The target was a phasin family protein from Bacteroidales.

Target sequence: MANKREFKKYVEAVGASACEAMMSTYYNVDGVNKDSIAKSIELTLGAVGAAKSNADVTFDKGVKAFAGLKEYSVAKNKFYKKLFVKIKEDFFNSIDEAIKLFNSAIPAEVKEQYKNAVAE

Starting nanobody, numbered sequentially along its chain: QLQLVESGGGLVQAGGSLRLSCTASGRTNQMGWFRQGPGKEREFVAIILWPSGRTYYADSVKGRFTISRDNAKNTLYLQMNSLKSEDTAVYYCAAKPAIWYLENYQEYWGKGTRVTVSS

Backbone model:
């Protein structure tokens, strides 16, 4: 059985991390496409929201649909395992799309400046 | 390639304390601890963000574990107090690079450090 409360905290943390970096770039980096960054933040928040909403999906069969408690528990566990595999995949694919949009907002010369400034 | 090296694992009695460390080879925006107990799926333990310092904890460890980082050393810590047998696991450090205009969301992992809590 998946621990959806902990999963929701995790996706919130990932989304917050991405948004912090996007917001920092929005306010502090000259020459960026601010409309694209705002859109990437919107996509990130949307991905978090969708993952949290989908985590509330429940197994809709009762014990009576099965031969016994063991068979019910096995089916229920399989359902939640598959569900959270799918939710995680969709979440990170959506985060990847948001990051691609964010990266497109930053001109190559600006990226080069940042690469040089943070390289040791 | 971002490299992560954990240390500080070991054997400790229930009620005891242990401090884990993880050193990163470069700057990161997010670092965290995950663990995998015997026969269990890997689970979230704690995450710390940079530069804000915001932290997130799993309910099972909140109030007992403290995540922190030393930015000058690129080092992540996990102070584990009031340890219980259910905390027995391999603990993994995870991080995202600070230069994050990457084409893909990329998470880097250490090899893990074993923590065994005896009763």
């Amino acid at each position: 059985m998946a621990n959806k409360r902990e999963f929701k905290k995790y996706v919130e943390a990932v989304g917050a991390s991405a948004c912090e970096a996007m917001m920092s770039t929005y306010y502090n980096v000259d020459g960026v496409n601010k409309d694209s960054i705002a859109k990437s933040i919107e996509l990130t928040l949307g991905a978090v929201g969708a993952a949290k909403s989908n985590a509330d999906v429940t197994f809709d069969k009762g014990v009576k649909a099965f031969a016994g408690l063991k068979e019910y528990s096995v089916a229920k566990n399989k359902f939640y395992k598959k569900l959270f595999v799918k939710i995680k995949e969709d979440f990170f694919n959506s985060i990847d799309e948001a990051i691609k949009l964010f990266n497109s907002a930053i001109p190559a010369e600006v990226k080069e400046q940042y690469k040089n400034a943070v390289a040791e | 390639q971002l490299q992560l090296v954990e240390s500080g694992g070991g054997l400790v009695q229930a009620g005891g304390s242990l401090r884990l460390s993880c050193t990163a080879s470069g700057r990161t925006n997010q670092m965290g601890w995950f663990r995998q107990g015997p026969g269990k799926e890997r689970e979230f333990v704690a995450i710390i963000l940079w530069p804000s310092g915001r932290t997130y904890y799993a309910d099972s460890v909140k109030g007992r574990f403290t995540i922190s980082r030393d930015n000058a050393k690129n080092t992540l810590y996990l102070q584990m107090n009031s340890l219980k047998s259910e905390d027995t696991a391999v603990y993994y450090c995870a991080a995202k690079p600070a230069i994050w205009y990457l084409e893909n969301y990329q998470e880097y992992w250490g090899k893990g450090t074993r923590v065994t809590v005896s009763s």

All structures and binding outcomes described here were predicted by computation, and none was measured in an assay.

The first variant carried Asn29Ser, in the binder's CDR1 loop. The starting design had no reliable placement on the target, so Asn29 had no assignable contacts. Predicted affinity after the edit stood about level with that of the start. The smaller polar side chain left the placement just as uncertain, and the starting sequence remained the working design.

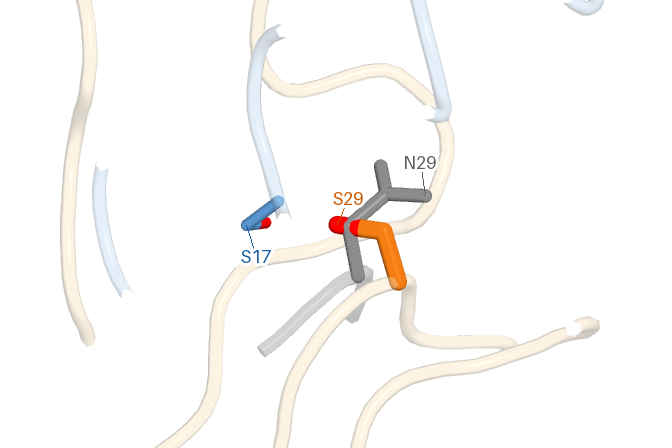
Asn29Ser is shown near target Ser17, with the old side chain in gray, the new one in orange and the target in blue. In every panel, a dashed line is a polar contact in that particular model; only those that persist from model to model count as bonds in the text.

Leu49Trp put a bulky aromatic side chain into CDR2, replacing a leucine whose partners were likewise unknown. The computed affinity of this variant trailed that of the working design. No dependable model of the complex emerged, so contacts could not explain the loss.

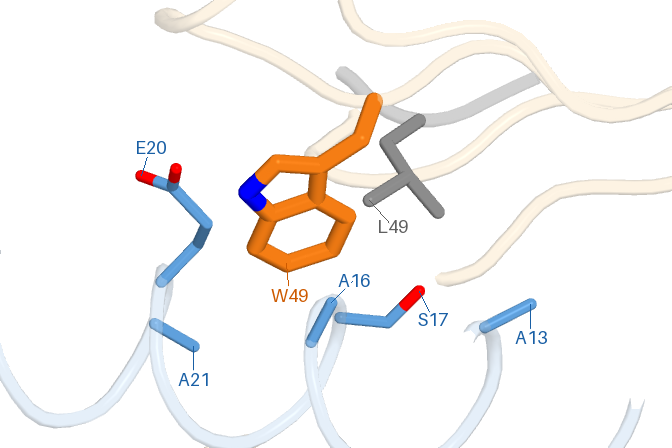
Leu49Trp is shown with target Ala13, Ala16, Ser17, Glu20 and Ala21.

Trp100Tyr exchanged a CDR3 tryptophan, also without defined contacts, for a smaller aromatic residue. Against the working design, the edit was predicted to leave binding essentially unchanged, and it was not kept. With neither design firmly positioned, the tie said little about which ring suited the target.

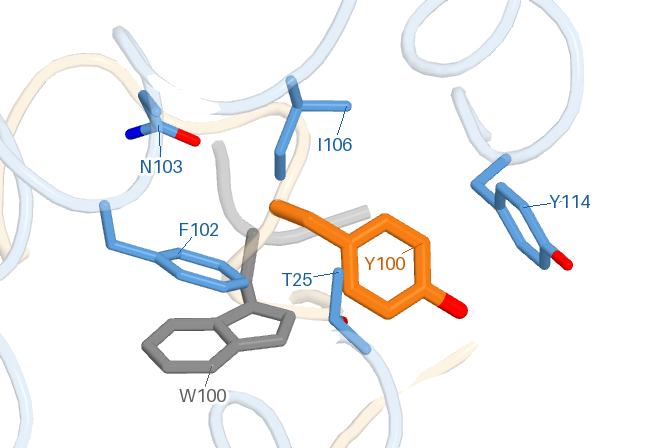
Trp100Tyr is shown with target Thr25, Phe102, Asn103, Ile106 and Tyr114, the old binder superimposed on the new pose.

Tyr105Pro replaced another CDR3 aromatic whose partners could not be identified. In the prediction, this variant underperformed the working design. Its placement remained unclear. Proline removes both the aromatic ring and the backbone NH while restricting the loop, and any of these changes might have contributed.

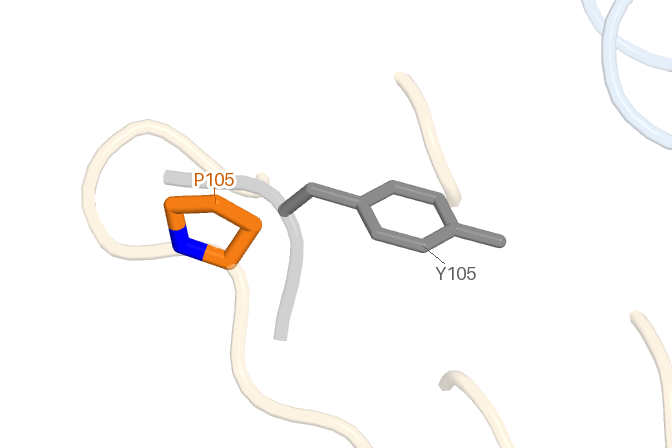
Tyr105Pro is shown with the old binder superimposed on the new pose and no target residue near enough to draw.

Tyr56Arg introduced a positive charge just after CDR2, where the tyrosine had no established contacts. If tested, this variant was expected to come out behind the working design. The complex again stayed unresolved, leaving it open whether the lost ring or the added charge was responsible.

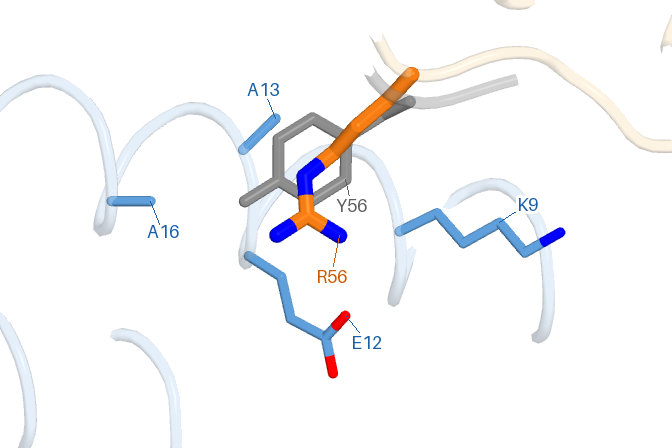
Tyr56Arg is shown with target Lys9, Glu12, Ala13 and Ala16.

Ala98Asp placed a short acidic side chain in CDR3, at an alanine with no known partner. As modelled, the edit was a large gain for binding, and this variant became the working design. The binder now adopted a well-defined position, with Asp98 hydrogen bonded to target Tyr114 and resting against it. A carboxylate is a good acceptor for a tyrosine hydroxyl, whereas the methyl group of alanine cannot make such a bond. This directional contact probably helped anchor CDR3.

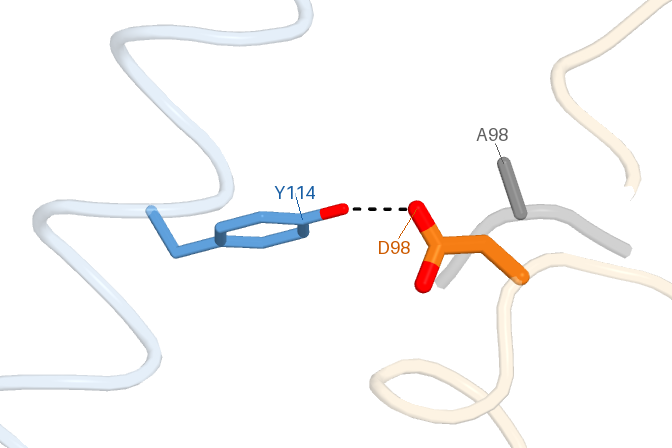
Ala98Asp is shown with target Tyr114.

Ile99Asn altered the neighbouring CDR3 residue. The binder's Ile99 had nestled among target Ala18, Ala21, Met22, Ile99 and Phe102, a nonpolar patch formed by helices. Predicted affinity after the edit stood far below that of the working design. The binder could no longer be placed reliably. Asparagine is close to isoleucine in size, so polarity was the likelier problem: an amide buried there would give up water with little hydrogen bonding in return.

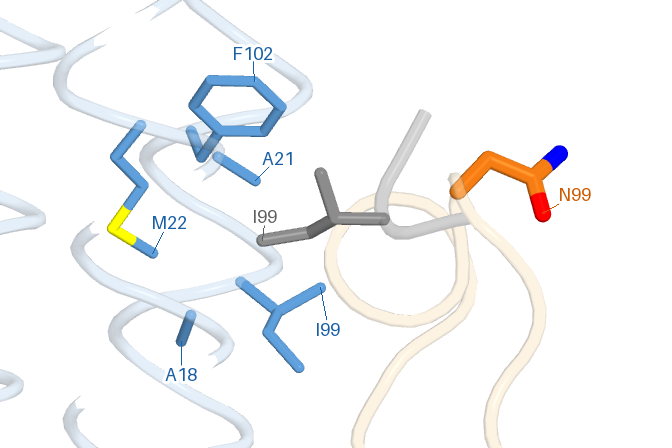
Ile99Asn is shown superimposed on the earlier design's pose, with target Ala18, Ala21, Met22, Ile99 and Phe102.

Trp100Leu substituted a smaller, aliphatic side chain. In the working design, Trp100 hydrogen bonded to target Thr25 and lay against that residue and target Val29, Phe102, Ile106, Val110, Lys111 and Tyr114. The modelled affinity conferred by leucine trailed that of the working design. Leu100 reached only target Phe102, Ile106 and Tyr114, the hydrogen bond was gone, and binder Leu102 lost its contact with target Ile99. Hydrophobic character alone apparently could not replace the broad surface and NH donor of the indole.

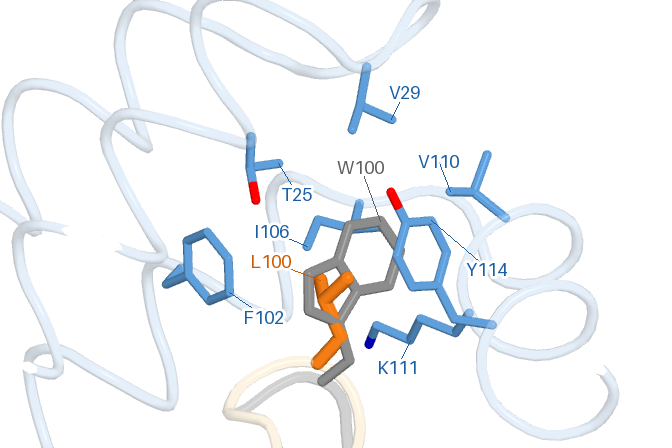
Trp100Leu is shown with target Thr25, Val29, Phe102, Ile106, Val110, Lys111 and Tyr114.

Glu103Leu removed a CDR3 charge that had only grazed target Asp96, Ile99, Lys100 and Asn103. Against the working design, the edit was predicted to leave the nanobody a far poorer binder. The defined binding arrangement disappeared, which such light contacts did not explain. Glutamate may have suited this largely polar edge of the site, or supported the shape of the loop.

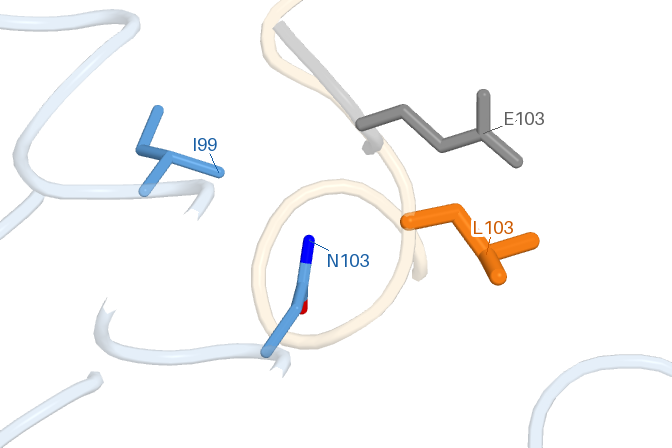
Glu103Leu is shown with target Ile99 and Asn103.

Trp100Ser put a small polar residue in place of the indole that had spanned the target from Thr25 to Tyr114. This variant underperformed the working design by a wide predicted margin. Unlike the leucine variant, it had no trustworthy placement at all. Leucine had preserved some nonpolar contact, and serine presumably offered too little surface to do even that.

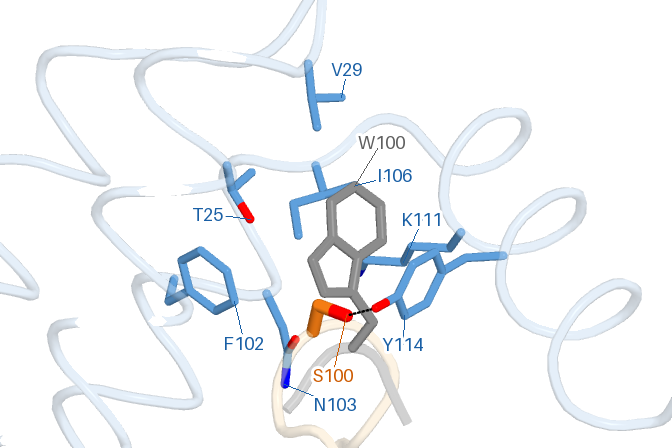
Trp100Ser is shown with target Thr25, Val29, Phe102, Asn103, Ile106, Lys111 and Tyr114.

Trp50Asn replaced a CDR2 tryptophan that had made no consistent contact with the target. In a test, this variant was expected to fall behind the working design. Asn50 brushed target Glu20, while binder Gln30 gained packing against target Val14 and a hydrogen bond to its backbone. These additions did not account for the loss. The tryptophan may have mattered within the nanobody, by bracing its binding loops.

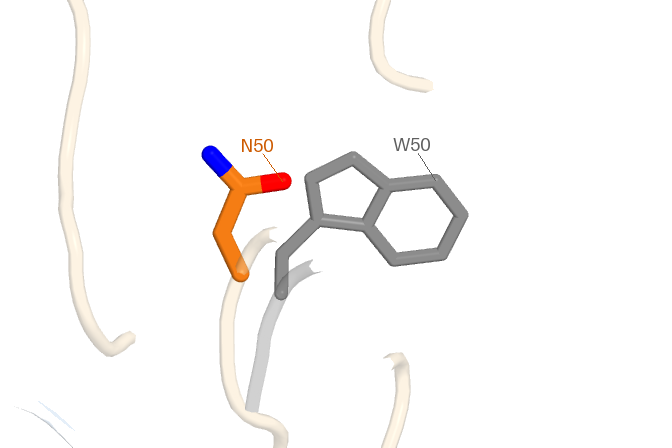
Trp50Asn is shown with no target residue near enough to draw.

Leu49Tyr enlarged a CDR2 side chain that, in the working design, sat against target Ala16 and Ser17. By the computed account, the edit was a large loss for binding. The variant had no settled position on the target. Small residues on a helix allow a partner to approach closely, so a rigid aromatic ring may have been hard to accommodate. That reading also fitted Leu49Trp, although the tryptophan had been tried in a different background.

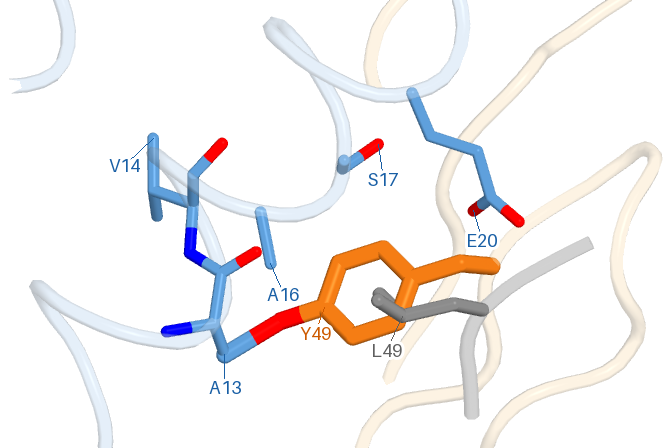
Leu49Tyr is shown with target Ala13, Val14, Ala16, Ser17 and Glu20.

Pro51Ser changed a CDR2 proline that had no persistent partner on the target. Predicted affinity after the edit stood above that of the working design, and Ser51 was carried forward alongside Asp98. The serine made only glancing contact with target Glu20. Elsewhere, binder Leu49 gained contact with target Ala13, and the backbone of binder Asn29 lost a hydrogen bond to target Ser17. The benefit was plausibly indirect, with a less constrained loop settling more closely onto the helix.

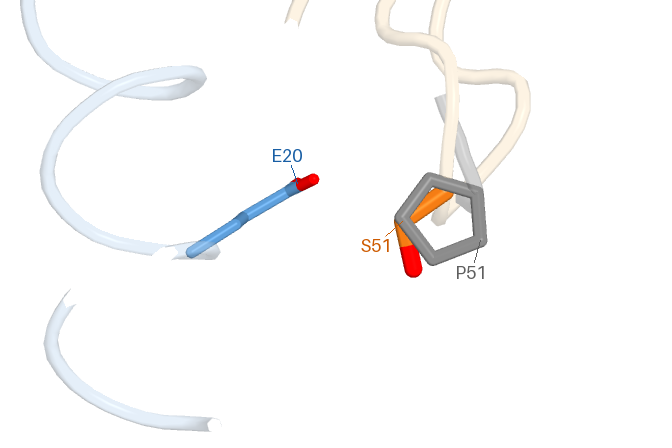
Pro51Ser is shown with target Glu20.

Leu102Ser made a CDR3 residue smaller and polar. Leu102 had hydrogen bonded through its backbone to target Asn103. The computed affinity conferred by serine exceeded that of the working design, so this edit joined Ala98Asp and Pro51Ser. The backbone bond survived, as it needed no particular side chain, and binder Tyr105 gained a hydrogen bond to the backbone of target Ala18. The smaller residue may have let CDR3 adjust and seat that tyrosine better.

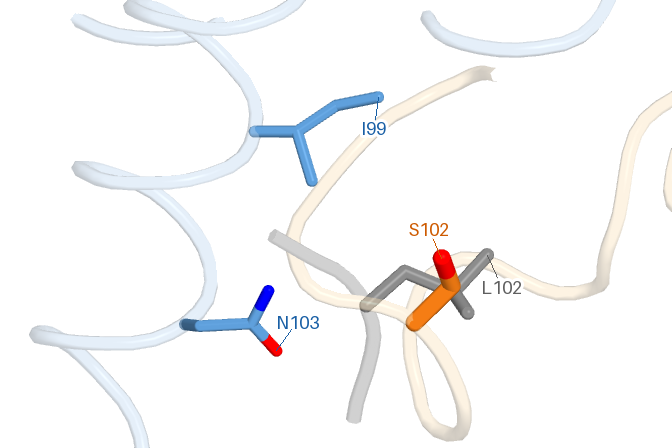
Leu102Ser is shown with target Ile99 and Asn103.

Leu49Arg brought a long, charged side chain to a position where leucine now covered target Ala13, Ala16, Ser17 and Glu20. Against the working design, the edit was predicted to yield a poorer binder. Arg49 formed a salt bridge with target Glu20 and kept the other contacts except Ala13. Binder Gln30 gained contact with target Val14, but binder Asp98 no longer packed against target Tyr114, and binder Glu43 came near the similarly charged target Glu6. The salt bridge apparently did not repay these disturbances. Like both aromatic replacements, arginine may have been too large for the position.

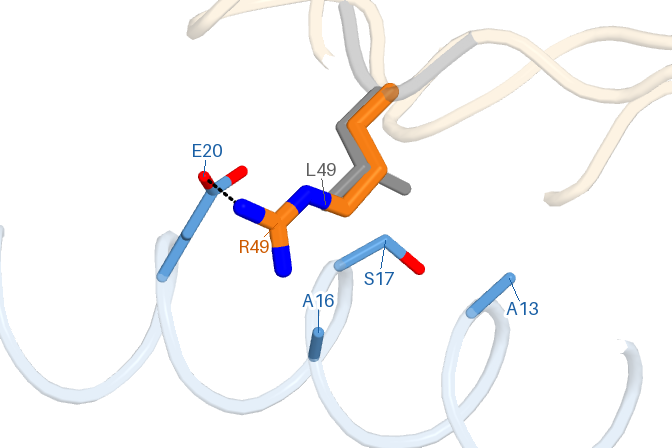
Leu49Arg is shown with target Ala13, Ala16, Ser17 and Glu20.

Asn29Leu swapped a CDR1 amide for a nonpolar group of similar size. Asn29 had been in faint contact with target Ser17, Ala18 and Ala21. If tested, this variant was expected to come out far behind the working design. Leu29 only skimmed target Ser17 and Ala21, and the main changes lay elsewhere. Binder Tyr105 gained contact with target Phe92 but lost its hydrogen bond to target Ser17, while binder Lys96 and Tyr101 lost their packing against target Val14 and Tyr114, respectively. Leucine probably disturbed the seating of CDR3. Serine had been neutral here, consistent with a preference for polar residues, though that comparison had lacked a defined complex.

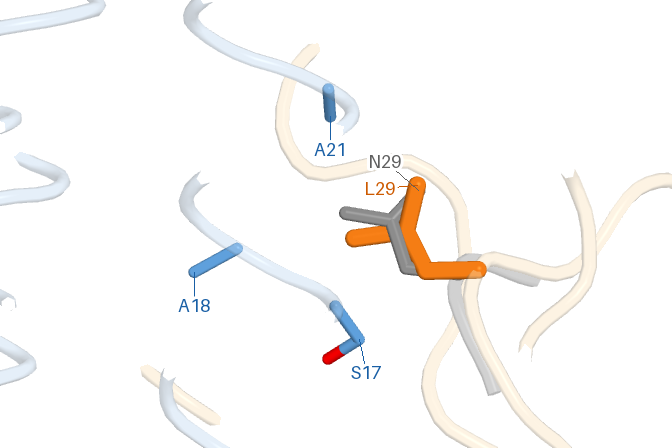
Asn29Leu is shown with target Ser17, Ala18 and Ala21.

The best design overall combined Ala98Asp, Pro51Ser and Leu102Ser. It was predicted to bind far better than the start, and its interface was modelled with confidence.

Final sequence: QLQLVESGGGLVQAGGSLRLSCTASGRTNQMGWFRQGPGKEREFVAIILWSSGRTYYADSVKGRFTISRDNAKNTLYLQMNSLKSEDTAVYYCAAKPDIWYSENYQEYWGKGTRVTVSS

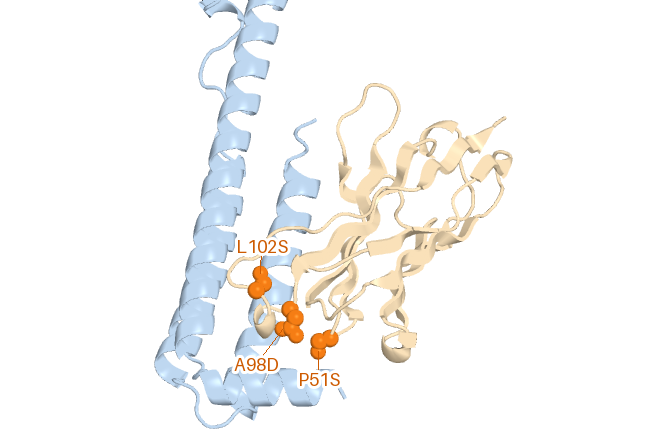
The whole final complex is shown with the target in pale blue, the binder in pale orange and the side chains that differ from the start as orange spheres.

Against this mostly helical site, the predictions favored a CDR3 that combined polar anchoring with nonpolar packing. Binder position 98 did best with aspartate, a hydrogen bond acceptor for target Tyr114. Position 99 called for a hydrophobic side chain against target Ala21, Met22, Ile99 and Phe102. Once the binder had a defined placement, position 100 favored tryptophan, which covered a broad surface and bonded to target Thr25. Binder Tyr105 lay against target Val14, Ala18, Ile95 and Ile99 while hydrogen bonding to target Ser17 and the Ala18 backbone.

Outside CDR3, the models favored a moderately sized nonpolar residue, leucine, at binder position 49, and tyrosine over arginine at 56, which finally rested on target Glu12 and Ala13. Binder Phe34 and Ile47 met target Tyr10, and binder Asp59 formed salt bridges with target Arg5 and Lys9, although no variant probed their importance. Small, polar serine was preferred at binder positions 51 and 102, probably because it let nearby residues fit better.

The predictions argued against polar replacements at binder position 99, small or aliphatic ones at 100, bulkier ones at 49 even when a salt bridge resulted, and proline at 105. They also disfavored leucine at 29 or 103 and asparagine in place of Trp50, so having little direct contact with this target did not make a binder residue safe to replace.